Designing a nanobody against a bacterial endonuclease

Target, a bacterial endonuclease: MSWSVYIILCSDDSLYTGISTDVERRFHQHQTGKGAKYFRSRQPQKIVFLDTGHCHSSAAQLEMQIKKMKRIDKARLISTRNTQVTEEK

Starting nanobody: QVQLQESGGGLVQPGGSLRLSCAASGLISGLNFMSWYRQAPGKERELVATTQLASGSTQYADSVKGRFTISRDNAKNTVSLQMNSLKPEDTAVYYCNLQSVRNNRLSNYWGQGTQVTVSS

Folding the sequences together gives this model.
């Protein structure tokens, strides 16, 4: 079972980090009040980072590392990922 | 594969308005976020506005709130950026971006960019 680490840009300009095996479903859960408590006071706006192919333990470790980052370091991580062109087959 | 085509850039005087448009072809299912980014010479690319195509939710950079409006036409897979009360600081190349999340994969597609110049 493949785990992904994701970051969501929120309505209050905050960044939420999480892990999931199904990021589409998890984003919908956050949008509809069935997700994390963090979204009781704010709305998820956009997924800005996704790193997939993890086992649960490696996803959890990366999640923890990202949560400890300062905002500027998170922004750099996100910016590096957003400049890549991705093609899927 | 998604293709993006921007239009609507140009030269305007301070206080003027422009409307940018971005049409997407080949859009895939999943979570789709269309955004406008801008990049001025010597600066990093910054997010200006974003919308989720399914929900219509929007978010703006603080520097453009109240002046810029992102809107969508899902029938045509088009987003627009109405830019009012333009300032010289808004001068940049504006890029349309689609982020699509499907099957636990995030894909980024970028347009070619359109120049906006605000100068007296």
């Amino acid at each position: 079972m493949s785990w992904s680490v994701y970051i969501i840009l929120c309505s209050d300009d905050s960044l939420y980090t999480g892990i999931s095996t199904d990021v589409e479903r998890r984003f919908h859960q956050h949008q509809t009040g069935k997700g994390a408590k963090y979204f009781r006071s704010r709305q998820p706006q956009k997924i800005v980072f996704l790193d997939t192919g993890h086992c649960h333990s490696s996803a959890a470790q990366l999640e923890m590392q990202i949560k400890k980052m300062k905002r500027i370091d998170k922004a750099r991580l996100i910016s590096t990922r957003n400049t890549q062109v991705t093609e899927e087959k | 594969q998604v293709q993006l085509q921007e239009s609507g850039g140009g030269l305007v005087q301070p206080g003027g308005s422009l409307r940018l448009s971005c049409a997407a072809s080949g859009l895939i299912s999943g979570l789709n976020f269309m955004s406008w980014y801008r990049q001025a010479p010597g600066k990093e690319r910054e997010l200006v506005a974003t919308t989720q195509l399914a929900s219509g939710s929007t978010q703006y950079a603080d520097s453009v709130k109240g002046r810029f409006t992102i809107s969508r036409d899902n029938a045509k897979n088009t987003v627009s950026l109405q830019m009012n009360s333009l300032k010289p600081e808004d001068t940049a190349v504006y890029y349309c971006n689609l982020q699509s999340v499907r099957n636990n994969r995030l894909s980024n597609y970028w347009g070619q960019g359109t120049q906006v110049t605000v100068s007296s």

The target site includes strand residues L9, C10 and Q45 to L50, helix residues V23, E24, F27, Q31, R81 and N82, and nearby loops. All structures and effects here come from computer predictions of the interface, not measurements. Numbering is sequential along each chain, and each round makes one binder mutation in the running best.

Problem 1. What does Q59→L in CDR2 do to the starting design?

Solution. It is computed to be favorable and is carried forward. The start has no reliable placement, whereas the mutant settles with L59 against target L9, S11 and Q45. Leucine's nonpolar surface may help at this stage.

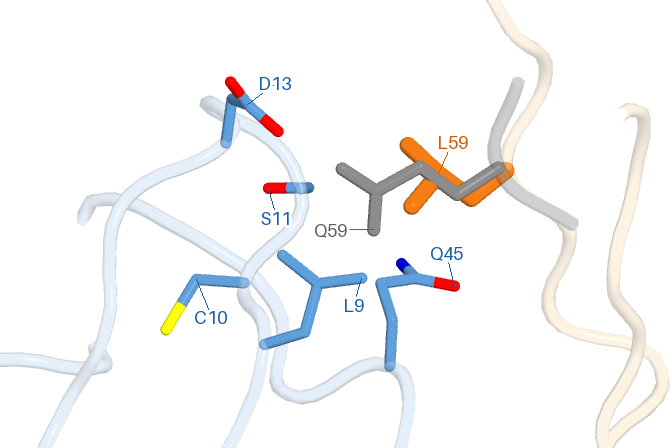
Q59→L, with the old side chain gray, the new one orange, and target residues including L9, S11 and Q45 blue. Each close-up shows one of several predicted models, with close polar atoms joined by dashes; the text follows the consensus of the predictions, so the two can differ.

Problem 2. How does F33→L in CDR1 fare?

Solution. The mutation is computed to be strongly unfavorable and is dropped. F33 rests against target F27, Q45 and K46, and with leucine the binder cannot be placed reliably. A broad aromatic face probably fills this patch better.

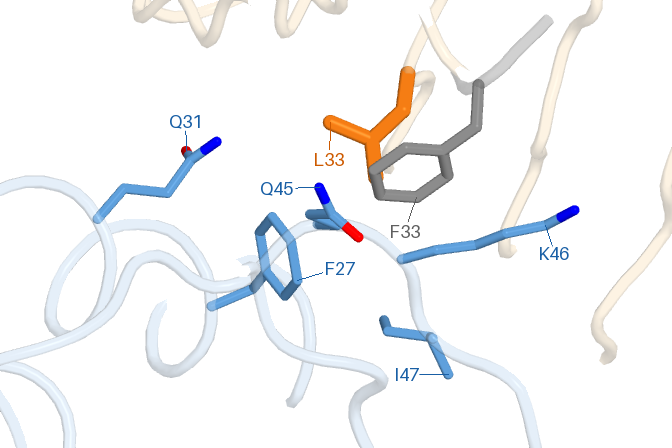
F33→L near target F27, Q45 and K46.

Problem 3. What follows from R105→G in CDR3?

Solution. Glycine is computed to be unfavorable, so arginine stays. Both only graze target L50, with glycine also brushing T52. Elsewhere, binder N103 gains contact with target D22 and V23, but binder L31, L59 and N97 lose target E24, S11 and K46, respectively. Glycine's flexibility may let the loop rearrange.

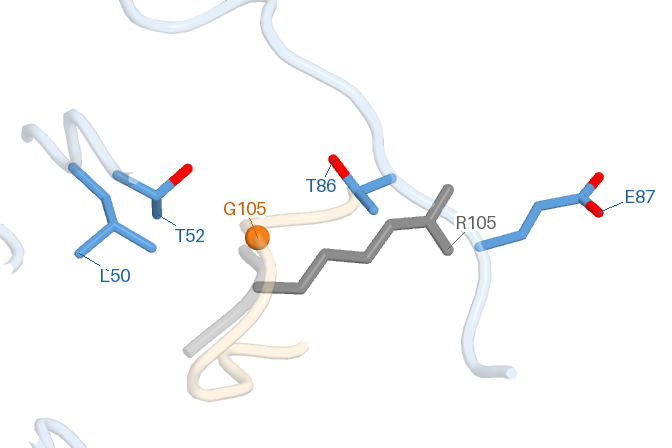
R105→G near target L50 and T52.

Problem 4. What is the effect of L106→I in CDR3?

Solution. This is computed to be strongly unfavorable, and leucine remains. L106 lies against target I47 and L50, while the isoleucine variant has no dependable placement. The residues are isomers, which suggests that the position of the branch matters.

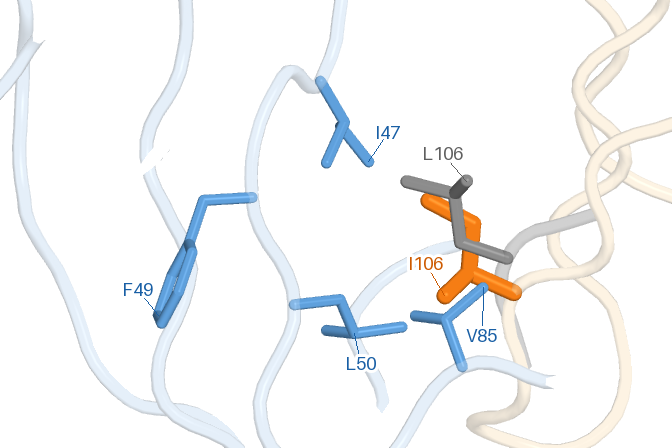
L106→I near target I47, F49 and L50.

Problem 5. How does the design respond to S57→Y in CDR2?

Solution. Tyrosine is computed to be strongly unfavorable and is discarded. S57 hydrogen-bonds to target Q45, and replacing it leaves the complex uncertain. Tyrosine also has a hydroxyl, but its ring probably holds it too far out.

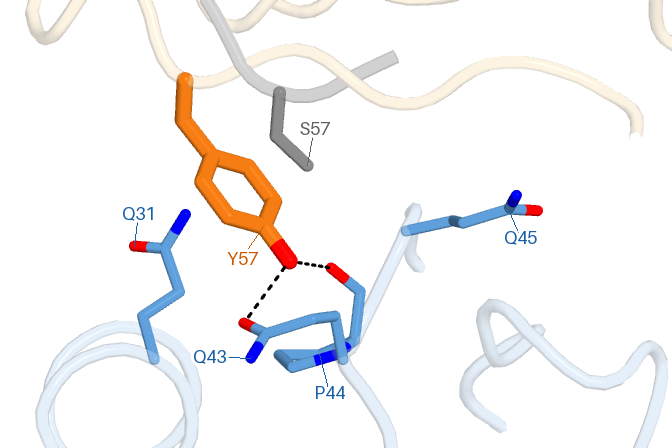
S57→Y near target Q43, P44 and Q45.

Problem 6. What happens with L31→I in CDR1?

Solution. The swap is computed to be strongly unfavorable and is not kept. L31 leans on target E24 and F27, but no convincing arrangement emerges with isoleucine. Branching next to the backbone may spoil the fit or alter the loop.

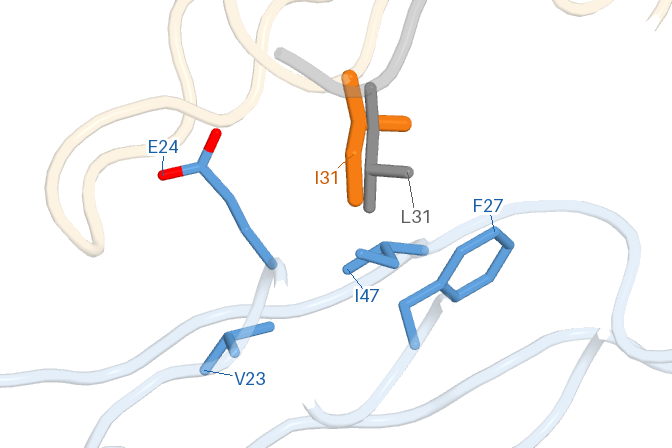
L31→I near target E24 and F27.

Problem 7. How does V101→W in CDR3 compare with the running best?

Solution. It is computed to be strongly unfavorable, so valine stays. V101 makes a nonpolar contact with target I47, and the mutant's position is unresolved. The much larger indole probably lacks room.

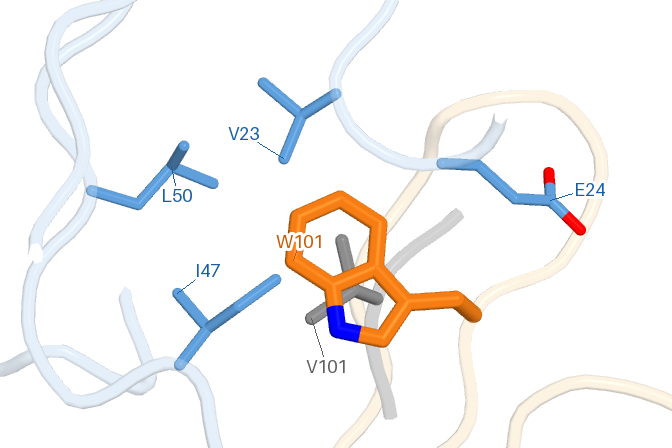
V101→W near target V23, E24 and I47.

Problem 8. What does F33→Y in CDR1 do?

Solution. The mutation is computed to be strongly unfavorable and is dropped. Phenylalanine's fit against target F27, Q45 and K46 gives way to an uncertain complex. The added hydroxyl may crowd the patch or be buried without a partner.

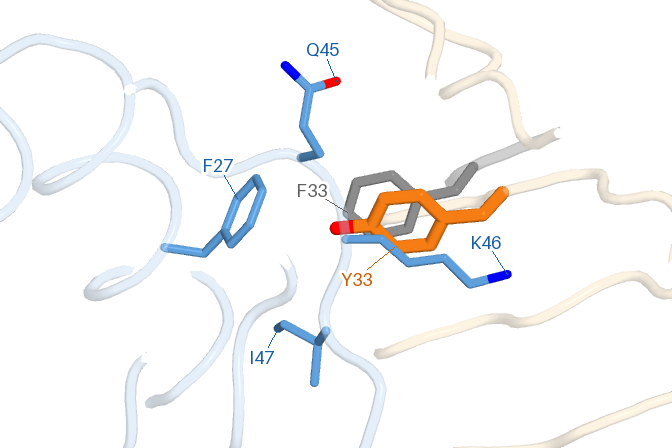
F33→Y near target F27, Q45 and K46.

Problem 9. What comes of S100→N in CDR3?

Solution. Asparagine is computed to be favorable and joins the running best. Neither residue touches the target consistently, and binder N97 loses its hydrogen bond to target K46. The contacts do not explain this gain.

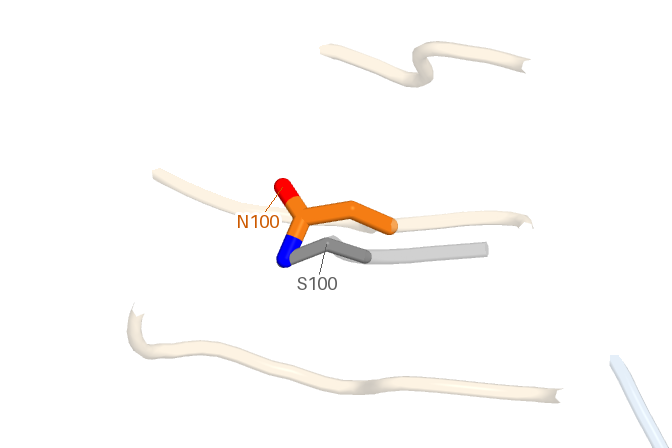
S100→N, with no target residue close enough to be drawn.

Problem 10. How does Q99→T in CDR3 fare?

Solution. Threonine is computed to be strongly favorable and is carried forward. Q99 lies against target K46 and hydrogen-bonds to the I47 backbone. T99 stays against the lysine and bonds to it instead. Binder N97 regains its bond to target K46, binder F33 reaches target I47, and binder W110 bonds to the target N82 backbone. The shorter side chain may let its neighbors seat more closely.

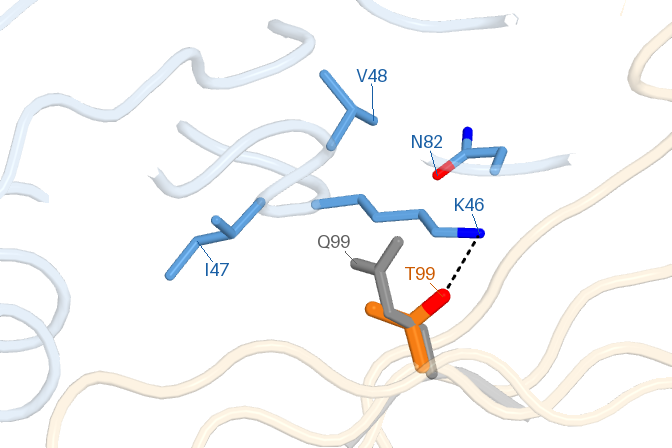
Q99→T near target K46, I47 and N82.

Problem 11. What is the effect of N108→E in CDR3?

Solution. It is computed to be about neutral, and the running best stands. Glutamate preserves asparagine's contact and hydrogen bond with target N82, although binder W110 loses its bond there. The negative charge brings no evident benefit.

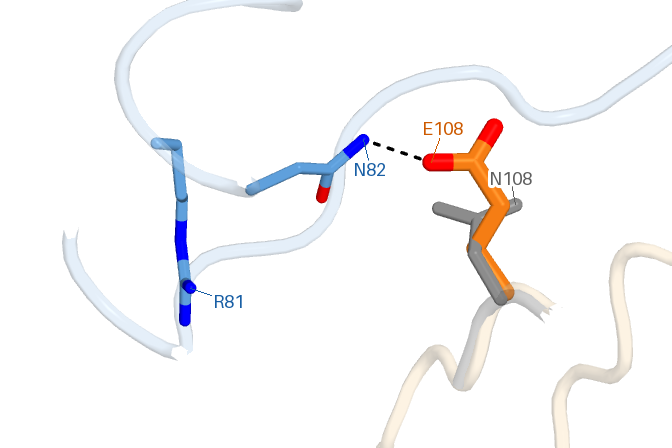
N108→E near target R81 and N82.

Problem 12. What follows from N97→D in CDR3?

Solution. The change is computed to be roughly neutral and is not adopted. A hydrogen bond to target K46 becomes a salt bridge, while binder N108 and W110 lose their bonds to target N82. Those losses, or the cost of stripping water from a charge, may cancel the gain.

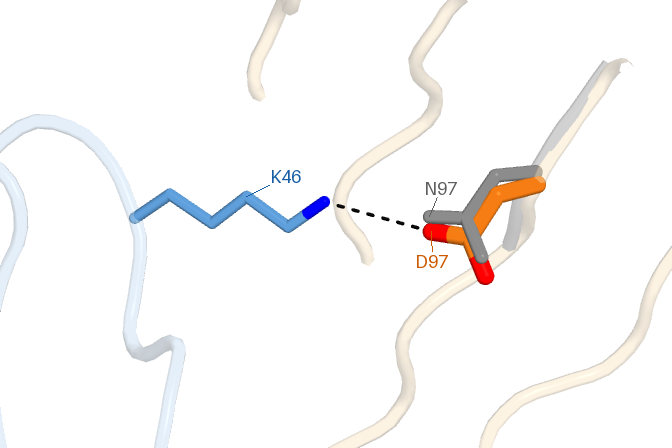
N97→D near target K46.

Problem 13. What happens with T99→W in CDR3?

Solution. Tryptophan is computed to be strongly unfavorable, so threonine stays. W99 touches target K46 and N82 and bonds to the I47 backbone, but gives up threonine's bond to the lysine. Binder N97 and S57 lose their bonds to target K46 and Q45, and binder F33 leaves target I47. The bulk probably displaces these neighbors.

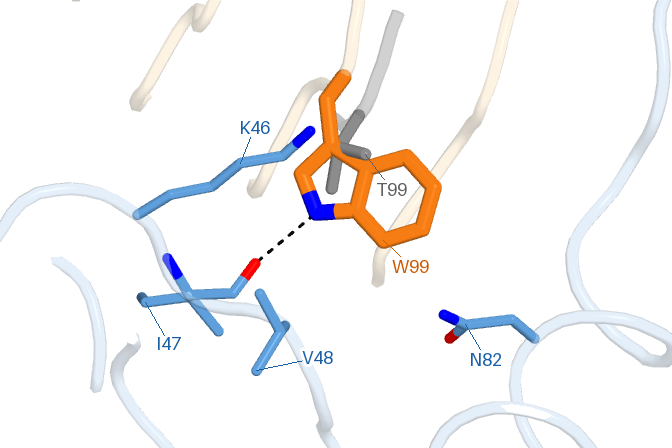
T99→W near target K46, I47 and N82.

Problem 14. How does the design respond to L106→S in CDR3?

Solution. This is computed to be strongly unfavorable and is discarded. L106 now spans target I47, V48, F49 and L50, of which serine keeps only L50. The binder shifts, and its N108 loses the bond to target N82. Serine seems too small and polar to cover this strand.

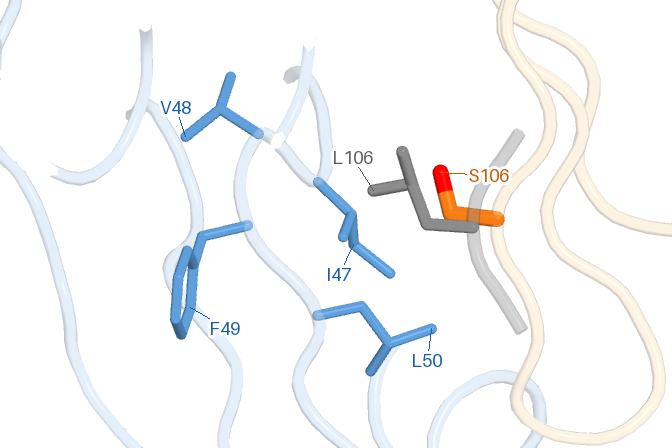
L106→S near target I47, V48, F49 and L50.

Problem 15. What does L106→Y in CDR3 do?

Solution. Tyrosine is computed to be unfavorable, and leucine remains. Y106 keeps target I47, V48 and L50, reaches R81, and hydrogen-bonds to N82 and the V48 backbone, but loses F49. The new polar contacts apparently do not make up for leucine's nonpolar fit.

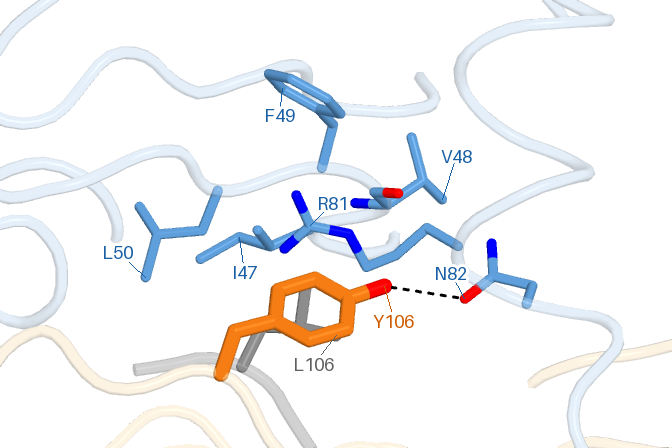
L106→Y near target V48, F49, R81 and N82.

Problem 16. What comes of F33→G in CDR1?

Solution. It is computed to be strongly unfavorable and is dropped. Glycine removes the ring that meets target F27, Q45, K46 and I47, and no reliable placement remains. Together with leucine and tyrosine, this suggests a patch closely matched to phenylalanine.

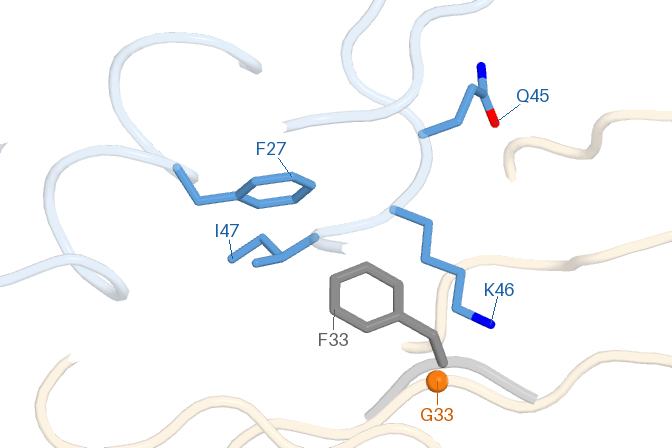
F33→G laid onto the earlier design's pose, near target F27, Q45, K46 and I47.

Problem 17. How does the reversal L59→Q in CDR2 fare?

Solution. The reversal is computed to be about neutral, and leucine is retained. Glutamine loses target L9 but still touches S11 and Q45, and it hydrogen-bonds to the backbone of C10 and S11. Leucine's advantage in round 1 thus appears to depend on the rest of the binder.

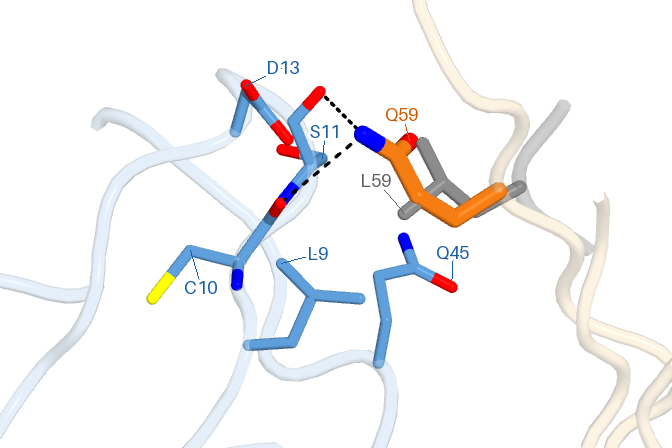
L59→Q near target L9, C10, S11 and Q45.

Problem 18. What is the effect of S35→I in CDR1?

Solution. Isoleucine is computed to be strongly unfavorable, so serine stays. A hydrogen bond to target K46 becomes a nonpolar contact. Despite new contacts with target Q43 and T52, binder F33 and S57 lose target Q45, and binder L59 loses target L9. The lysine's charged tip probably needs a small polar partner here.

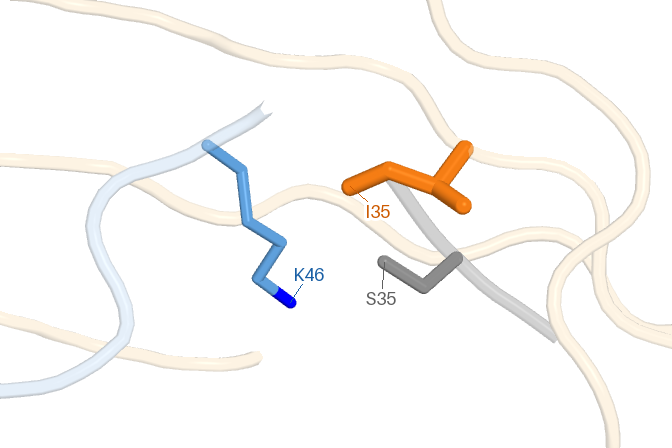
S35→I near target K46.

Problem 19. What happens with N108→D in CDR3?

Solution. The mutation is computed to be about neutral and is not adopted. Aspartate only brushes target N82, and the hydrogen bonds from binder positions 108 and 110 disappear. These bonds seem to contribute little.

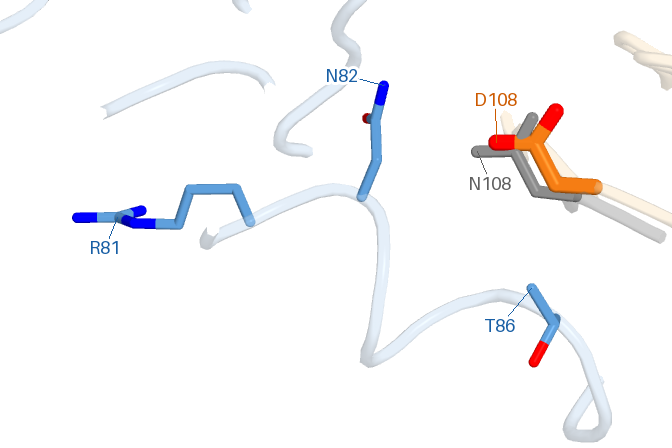
N108→D near target R81, N82 and T86.

The overall best design carries Q59→L, Q99→T and S100→N. It is computed to be far more favorable than the start, and its interface is predicted with confidence.

Final nanobody: QVQLQESGGGLVQPGGSLRLSCAASGLISGLNFMSWYRQAPGKERELVATTQLASGSTLYADSVKGRFTISRDNAKNTVSLQMNSLKPEDTAVYYCNLTNVRNNRLSNYWGQGTQVTVSS

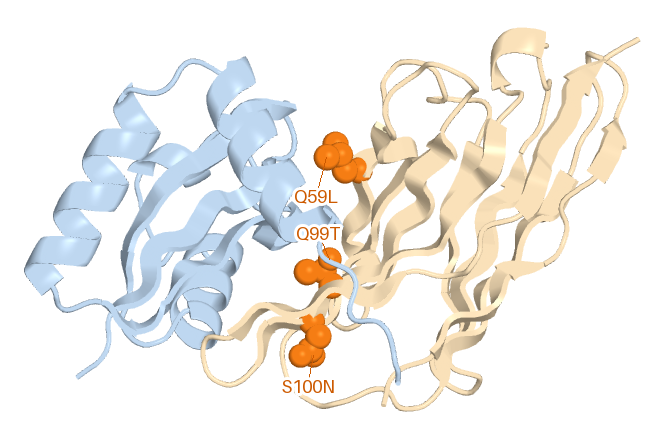
The whole final complex, with the target pale blue, the binder pale orange and the side chains that differ from the start as orange spheres.

The predictions favor a binder that surrounds target K46 with neutral hydrogen-bonding partners: S35, Y37, N97 and T99. Compact polar side chains suit positions 35 and 99, as serine does at 57 opposite target Q45, while a negative charge at 97 adds no net benefit.

They also favor closely fitted nonpolar side chains: binder L31 and F33 against target F27, binder V101 against target I47, and binder L106 along target I47 to L50. Binder N100 and R105 are preferred to serine and glycine despite little direct contact. In the final design, position 59 accepts leucine or glutamine, and 108 tolerates either acid. The changes to avoid are added bulk at 35, 57, 99 and 101, isoleucine at 31, and departures from F33 or L106, even to close chemical relatives.